How a nanobody's side chains meet a mixed-charge site on a Brachyspira protein

The target is a rhamnan synthesis F family protein from Brachyspira, possibly one domain of it, and the binder is a nanobody. The problem is one of mixed chemistry: a small patch of the target offers acidic side chains, basic side chains and a greasy strand close together, so a binder has to match charge in some places and shed water in others. In this document, structures and binding effects alike are computed inferences, not laboratory observations.

Target sequence: MKRLAIFAGYDKDNIIDDYVVYYIKELKKVADIVYVCNCNMLESELDKISSYCIHIINGRHGEYDFGSYKRGFIYVRNNKIIFDYDYLLLCNDSNFGPFIPFENMF

Starting binder sequence: QVQLQESGGGLVQAGGSLRLSCAASGSVRSFNTMTWYRQAPGKQREWVATMNASGSARYASSVEGRFTLSRDNAKNTVYLQMNSLKPEDTAVYYCNLNHRGKDYWGQGTQVTVSS

Residues are numbered sequentially along each chain shown, not by an antibody scheme. On the target, helix residues E43 and D47 are acidic, K28 is basic, D32 is acidic again, and I54, H55 and I56 form a strand beside the loop S50 to C53. In the starting model, the binder's CDR3 reaches the acidic helix through R100 and K102, while N98 sits by the strand. In CDR2, R58 pairs with the target's D32. The binder's framework residues Y37, Q44, R45, E46 and W47 line a second edge, around the target's Y75 to D84. Each step below tries edits on the running best, which at first is the starting binder.

The first step edits two CDR3 residues, N98->I/R100->V. Introducing N98->I/R100->V is predicted to lower binding to the target by a large margin, so the running best stays. Before the edit, the binder's N98 packs against the target's H55 and hydrogen-bonds to the backbone of I56, while R100 forms salt bridges with E43 and D47. Afterwards the model finds no placement it trusts, so no new contacts can be read. A likely reason is that isoleucine and valine side chains can neither hydrogen-bond nor carry charge.

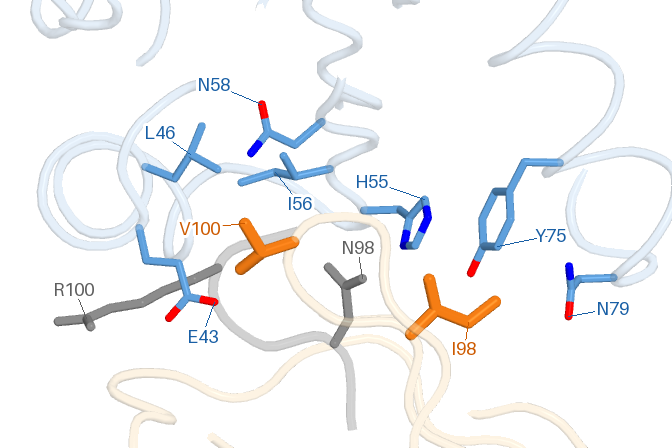
Close-up of N98->I/R100->V with the old side chains in gray, the new ones in orange and the target's E43, L46, H55, I56, N58, Y75 and N79 in blue. The close-ups each come from a single predicted structure, whose polar contacts are dashed; the discussion ignores those that don't recur across predictions.

The next step spans CDR2 and CDR3 with S56->V/R58->N/G101->E/D103->F. If S56->V/R58->N/G101->E/D103->F is introduced into the binder, binding to the target is predicted to weaken greatly, and the edits are dropped. In the running best, R58 has a salt bridge with the target's D32 but also sits near the like-charged K28; the other three residues make only slight contacts. The variant has no dependable modelled position. One possible strain is E101, which brings negative charge towards a region that already holds the target's E43 and D47, but four edits together hide each one's share.

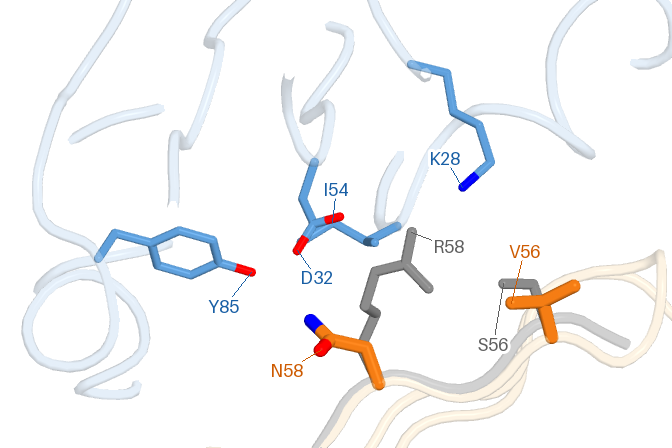
Close-up of R58->N/S56->V, with the variant laid onto the earlier design's pose, beside the target's K28, D32, I54 and Y85.

Now CDR2 alone changes, with S54->V/R58->G. S54->V/R58->G in the binder is expected to lower affinity for the target sharply, so the running best is unchanged. S54 makes only light contact with the target's S51, whereas R58 holds D32. The model again gives no reliable pose. Glycine has no side chain to offer D32, which may be part of the cost.

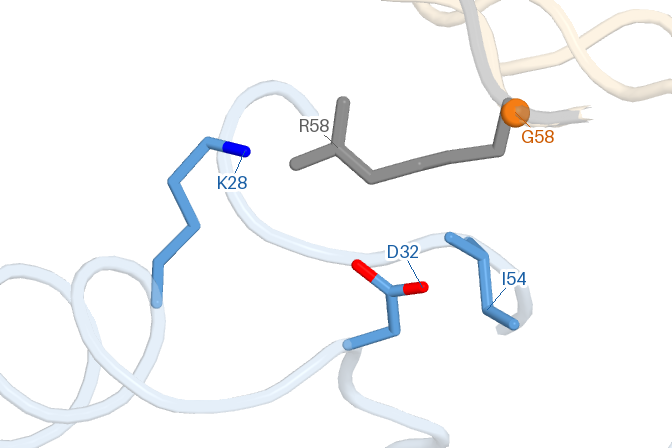
Close-up of R58->G, with the variant laid onto the earlier design's pose, beside the target's K28, D32 and I54.

The following step pairs A53->W in CDR2 with N98->K in CDR3. Per the model, A53->W/N98->K probably impairs recognition of the target severely, and neither edit is kept. The small A53 lies lightly against the target's S50 and S51, and N98 has its contacts with H55 and I56. No trustworthy docking emerges for the variant. Tryptophan is far bulkier than alanine, so crowding at the loop is a plausible cause, though the lysine may contribute.

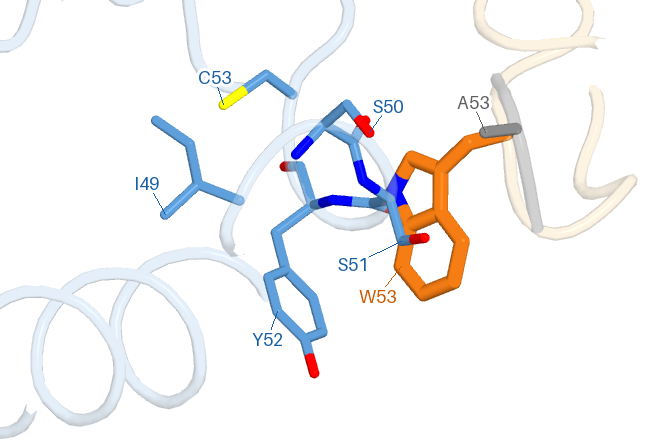
Close-up of A53->W, with the variant laid onto the earlier design's pose, beside the target's I49, S50, S51, Y52 and C53.

Four edits come next: S54->H/R58->E/N98->D/G101->T. The S54->H/R58->E/N98->D/G101->T variant looks, in the prediction, like a much worse binder than the running best, which remains in place. The starting contacts at stake are R58 with the target's D32 and N98 with H55 and I56; the model cannot settle where the new residues go. Glutamate at 58 would put a negative charge where the binder had met D32 with a positive one, so repulsion is a reasonable inference.

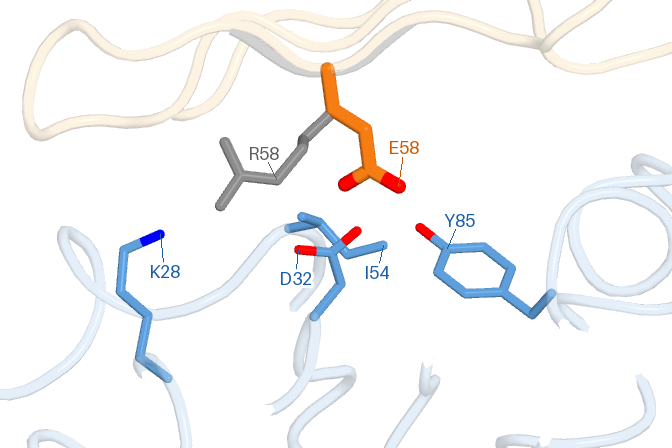
Close-up of R58->E, with the variant laid onto the earlier design's pose, beside the target's K28, D32, I54 and Y85.

This step touches all three CDRs: F31->Y/S56->L/R100->P/G101->R. As long as F31->Y/S56->L/R100->P/G101->R is included, the binder is predicted to underperform the running best, so the edits are not carried forward. The binder now docks differently. R101 takes over the salt bridges with the target's E43 and D47 and packs on L46, while P100 packs on S50 and I54 and shares a backbone-to-backbone hydrogen bond with I56. Y31 has no lasting contact, and L56 only grazes D84. These contacts look respectable and do not explain the loss.

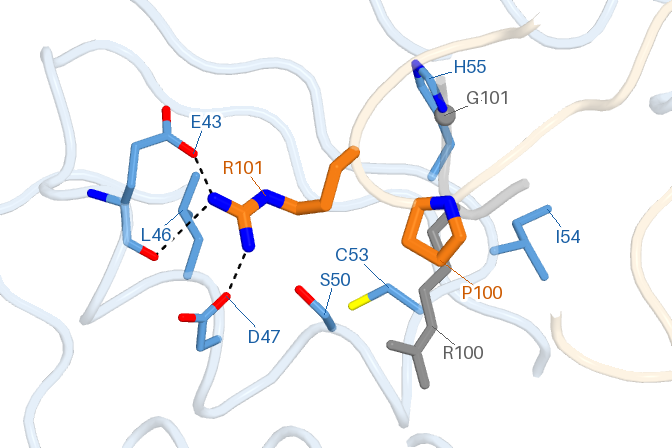
Close-up of R100->P/G101->R, with the old binder laid onto the new pose, beside the target's E43, L46, D47, S50, C53, I54 and H55.

A pair follows, T33->A in CDR1 and D103->H in CDR3. Introducing T33->A/D103->H is predicted to lower binding to the target heavily, and the running best stands. T33 packs on the target's I54, and D103 brushes H55. The variant yields no pose worth reading. Alanine is smaller than threonine and would offer I54 less surface, which may matter, but the histidine's part cannot be separated.

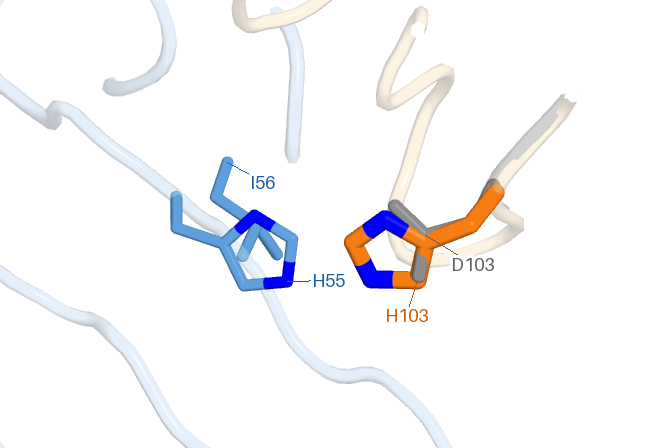
Close-up of D103->H, with the variant laid onto the earlier design's pose, beside the target's H55 and I56.

Bulkier side chains enter with A53->M/R58->Y/N98->H/G101->Y. If A53->M/R58->Y/N98->H/G101->Y is introduced into the binder, binding to the target is predicted to weaken, and the set is rejected. Y101 gains packing on the target's E43, L46 and I56 and hydrogen bonds to D47. Y58 packs on D32 and I54, but the salt bridge to D32 is gone; H98 keeps its hydrogen bond to the backbone of I56 but not its packing on H55. Elsewhere, the binder's E46 and E64 lose their salt bridges with K80 and K2. The added aromatic packing may not repay the lost charge pairs.

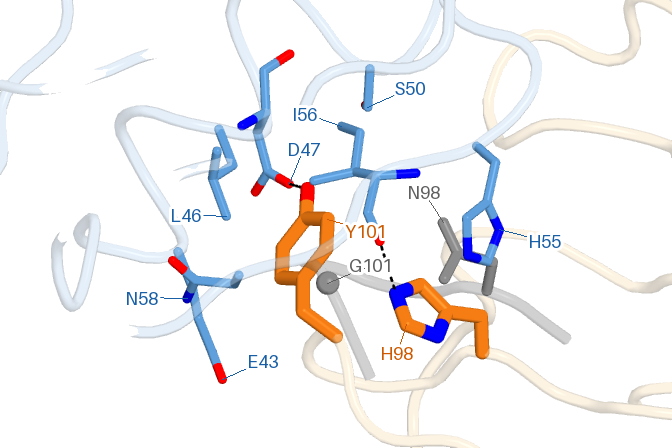
Close-up of G101->Y/N98->H beside the target's E43, L46, D47, S50, H55, I56 and N58.

The next edits are A53->S/S54->K/Y59->Q/R100->N. A53->S/S54->K/Y59->Q/R100->N in the binder is expected to lower affinity for the target, so it is left behind. N100 still packs on the target's E43 and now on L46, but both of R100's salt bridges vanish. K54 packs on S51, Q59 loses a faint touch on K2, and the binder's N32 gains packing on I56. The missing salt bridges are the clearest change, yet with four edits they cannot be given the whole blame.

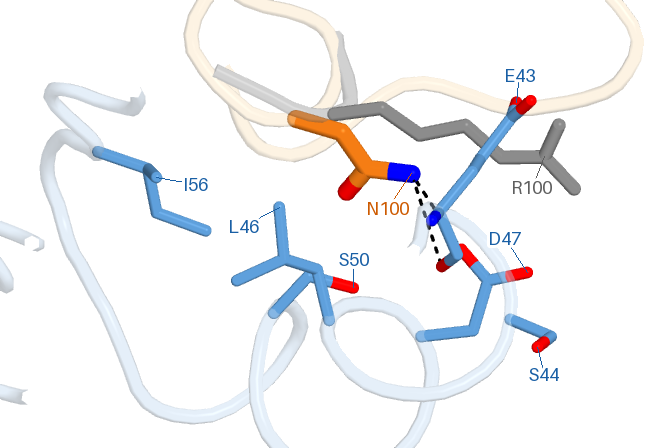
Close-up of R100->N beside the target's E43, S44, L46, D47, S50 and I56.

Position 58 changes again, in R58->F/D103->S. Per the model, R58->F/D103->S probably impairs recognition of the target, and the running best is retained. F58 packs broadly on the target's K28, D32, C53 and I54, while S103 keeps no firm contact. The pose shifts: the binder's Y37 trades its hydrogen bond with Y75 for ones with N79, and Q44 loses those to the backbone of R77 and N78. Phenylalanine can pack against D32 but offers it no polar partner, a likely weakness.

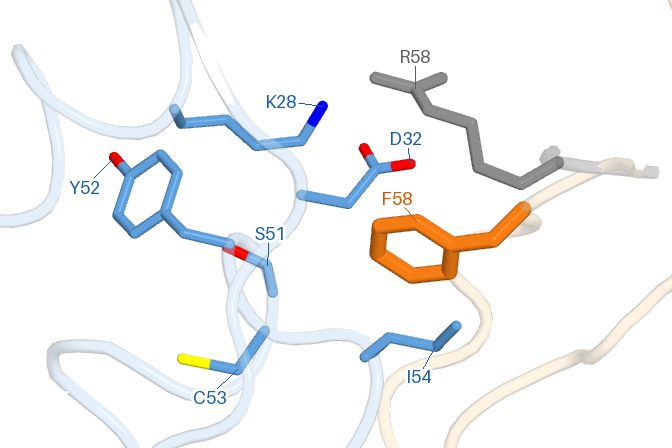
Close-up of R58->F beside the target's K28, D32, S51, Y52, C53 and I54.

Then comes S54->D/G101->M. The S54->D/G101->M variant looks, by prediction, like a worse binder than the running best, and it goes no further. The binder adopts a different pose, in which D54 packs on the target's S51, C53 and I54 and forms a backbone-to-backbone hydrogen bond with C53, while M101 packs on I57 and G59. Local contacts increase, so they do not account for the result.

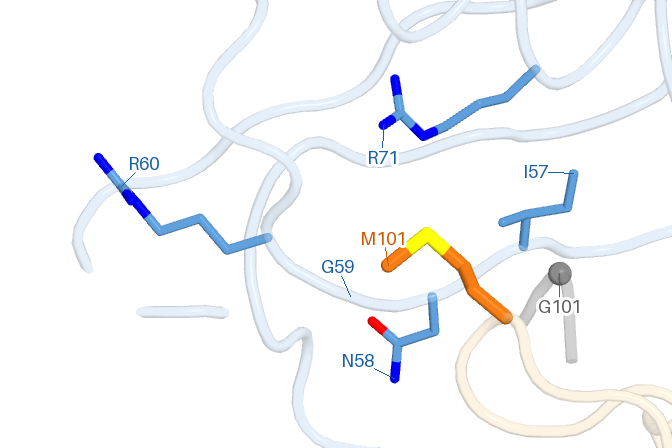
Close-up of G101->M, with the old binder laid onto the new pose, beside the target's I57, N58, G59, R60 and R71.

Two lightly engaged residues change next, Y59->Q/D103->H. As long as Y59->Q/D103->H is included, the binder is predicted to fall far short of the running best, which is kept. Y59 only skims the target's K2, and D103 only skims H55. The variant has no credible pose, and such slim starting contacts give little basis for explaining so large a drop.

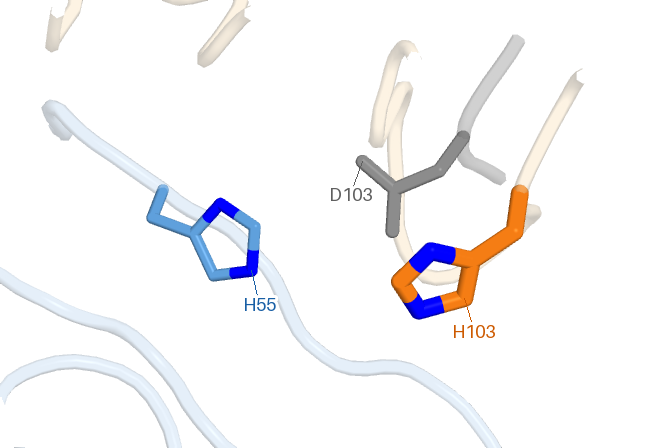
Close-up of D103->H beside the target's H55.

CDR1 takes two of the next four edits, R29->N/F31->N/A53->G/K102->R. Introducing R29->N/F31->N/A53->G/K102->R is predicted to lower binding to the target drastically, so nothing is adopted. R29 had no steady contact, F31 and A53 touched the target's loop lightly, and K102 had a salt bridge with E43. The new placement is unreliable. Arginine keeps lysine's positive charge, so charge loss at 102 is no explanation, and the contacts point to no other.

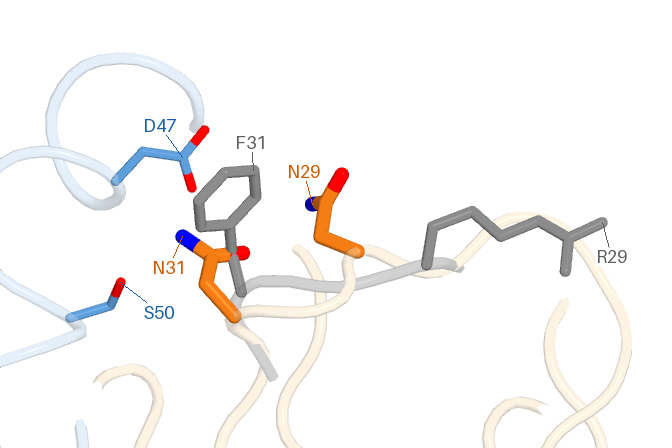
Close-up of F31->N/R29->N, with the variant laid onto the earlier design's pose, beside the target's D47 and S50.

CDR1 changes by itself in R29->N/F31->K. If R29->N/F31->K is introduced into the binder, binding to the target is predicted to improve, and the variant becomes the running best. N29 gains a hydrogen bond to the target's D47, and K31 packs on the same residue, although the binder's E46 loses its salt bridge with K80. Lysine's positive charge plausibly suits acidic D47. The previous step also carried R29->N, so that edit does not guarantee a gain in every combination.

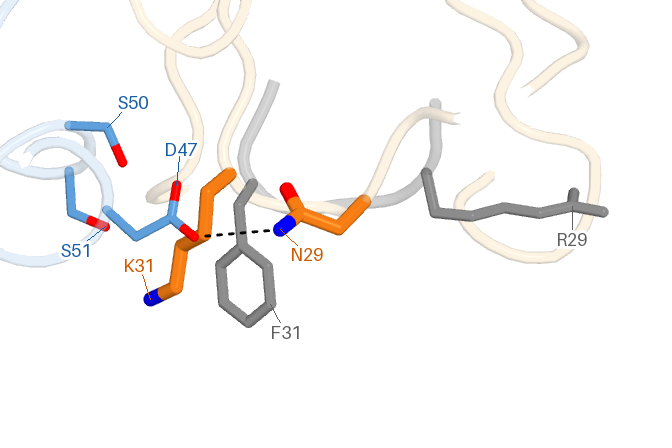
Close-up of F31->K/R29->N beside the target's D47, S50 and S51.

On this new background, the edits are T33->I in CDR1 and N52->L in CDR2. T33->I/N52->L in the binder is expected to raise affinity for the target, and both edits are carried forward. T33 had only light contact with the target's C53 and I54; I33 packs on S50 and C53 through I56. L52 gives up a hydrogen bond to the backbone of S51 but packs on S51, Y52, C53 and I54. The unchanged A53 also gains contact with S50. Greasy side chains against a strand rich in isoleucine are a natural fit, though the two edits are not separated.

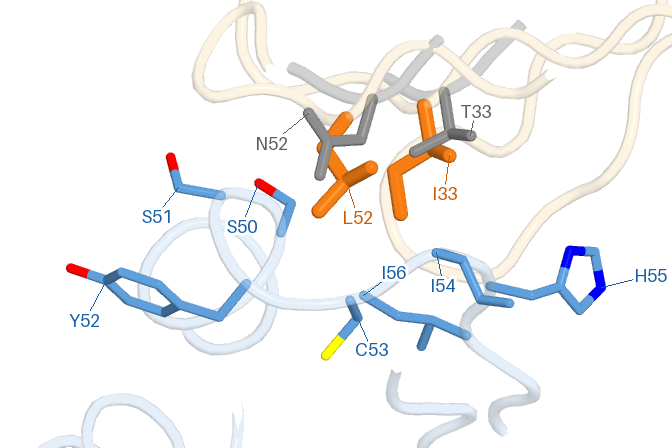
Close-up of N52->L/T33->I beside the target's S50, S51, Y52, C53, I54, H55 and I56.

The next pair is S54->G/H99->Q. Per the model, S54->G/H99->Q probably leaves recognition of the target about the same, and the running best is not replaced. S54 used its side chain to hydrogen-bond to the backbone of the target's S51; G54 hydrogen-bonds to S51 through its own backbone instead. Neither H99 nor Q99 has a steady contact. K31 gains a backbone hydrogen bond to S50, while I33 loses its packing on H55. The swap at 54 seems to conserve the link to S51, consistent with the small effect.

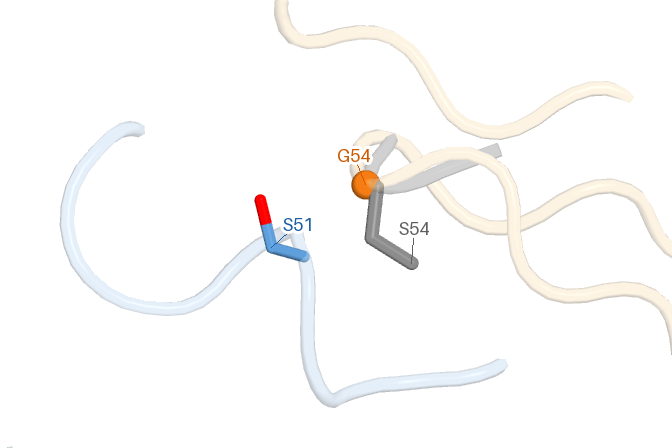
Close-up of S54->G beside the target's S51.

S54->G returns in new company: S54->G/S56->D/R58->S/R100->G. The S54->G/S56->D/R58->S/R100->G variant looks, in the prediction, like a better binder than the running best and takes its place. D56 forms a salt bridge with the target's K28, and S58 hydrogen-bonds to D32 where R58 had paired with it. G100 loses the salt bridge to D47 but makes a backbone hydrogen bond to N58, and the unchanged H99 now packs on E43 and hydrogen-bonds to D47. N29 loses its bond to D47. Opposite charges at D56 and K28 are a plausible gain, but the four edits share the credit.

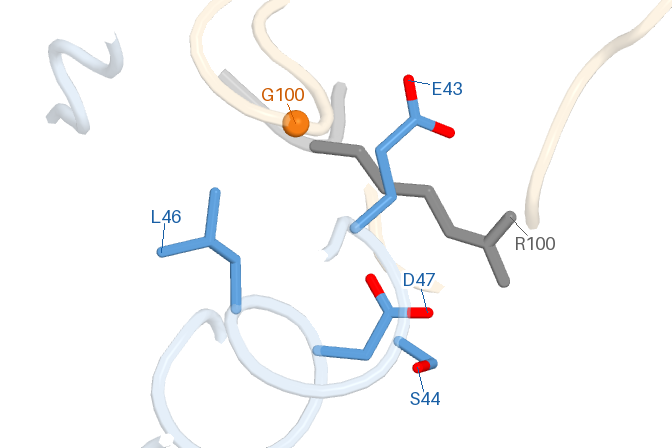
Close-up of R100->G beside the target's E43, S44, L46 and D47.

That last variant is the overall best, predicted to bind far better than the starting binder. It carries R29->N, F31->K, T33->I, N52->L, S54->G, S56->D, R58->S and R100->G.

Final binder sequence: QVQLQESGGGLVQAGGSLRLSCAASGSVNSKNIMTWYRQAPGKQREWVATMLAGGDASYASSVEGRFTLSRDNAKNTVYLQMNSLKPEDTAVYYCNLNHGGKDYWGQGTQVTVSS

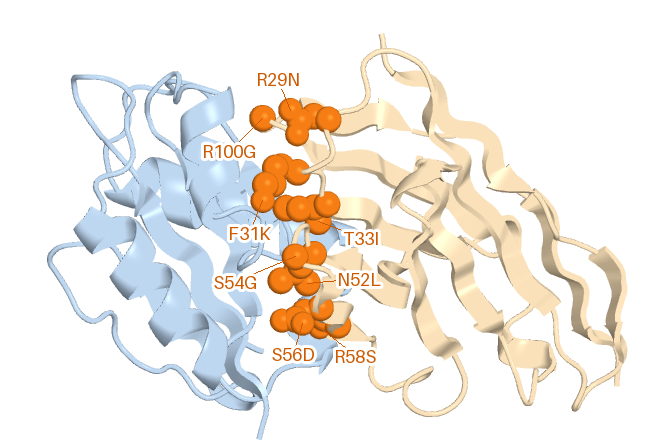
The whole final complex, with the target in pale blue, the binder in pale orange and the side chains that differ from the start as orange spheres.

What does this target want from a binder? The predictions favor greasy, branched side chains at 33 and 52, facing the target's strand around I54; the smaller alanine at 33 appears only in a losing pair. They favor a lysine at 31, near the target's acidic D47, where tyrosine and asparagine sit in losing sets. At 56 they favor an aspartate to pair with K28, and at 58 a small polar serine that can still reach D32. Asparagine, glycine, glutamate, tyrosine and phenylalanine at 58 all came in weaker combinations, but serine was tried only alongside D56, so its own worth is uncertain. Glycine at 54 keeps a backbone link to S51 and looks harmless.

In CDR3, N98 is best left alone: isoleucine, lysine, aspartate and histidine there all accompany losses. The same caution covers A53, G101 and D103, where every replacement tried belongs to a losing set, although none was tested by itself. Position 100 tolerates glycine in the final combination, so a positive charge there is not essential, while K102 still pairs with E43. The framework residues Y37, Q44, R45, E46, W47 and S61 supply much of the second edge and were never edited, so their contacts are worth preserving. Above all, the predictions advise against bulk beside the S50 and S51 loop, against negative charge facing D32, and against judging a variant by its contact list alone, since some well-connected poses still ranked lower.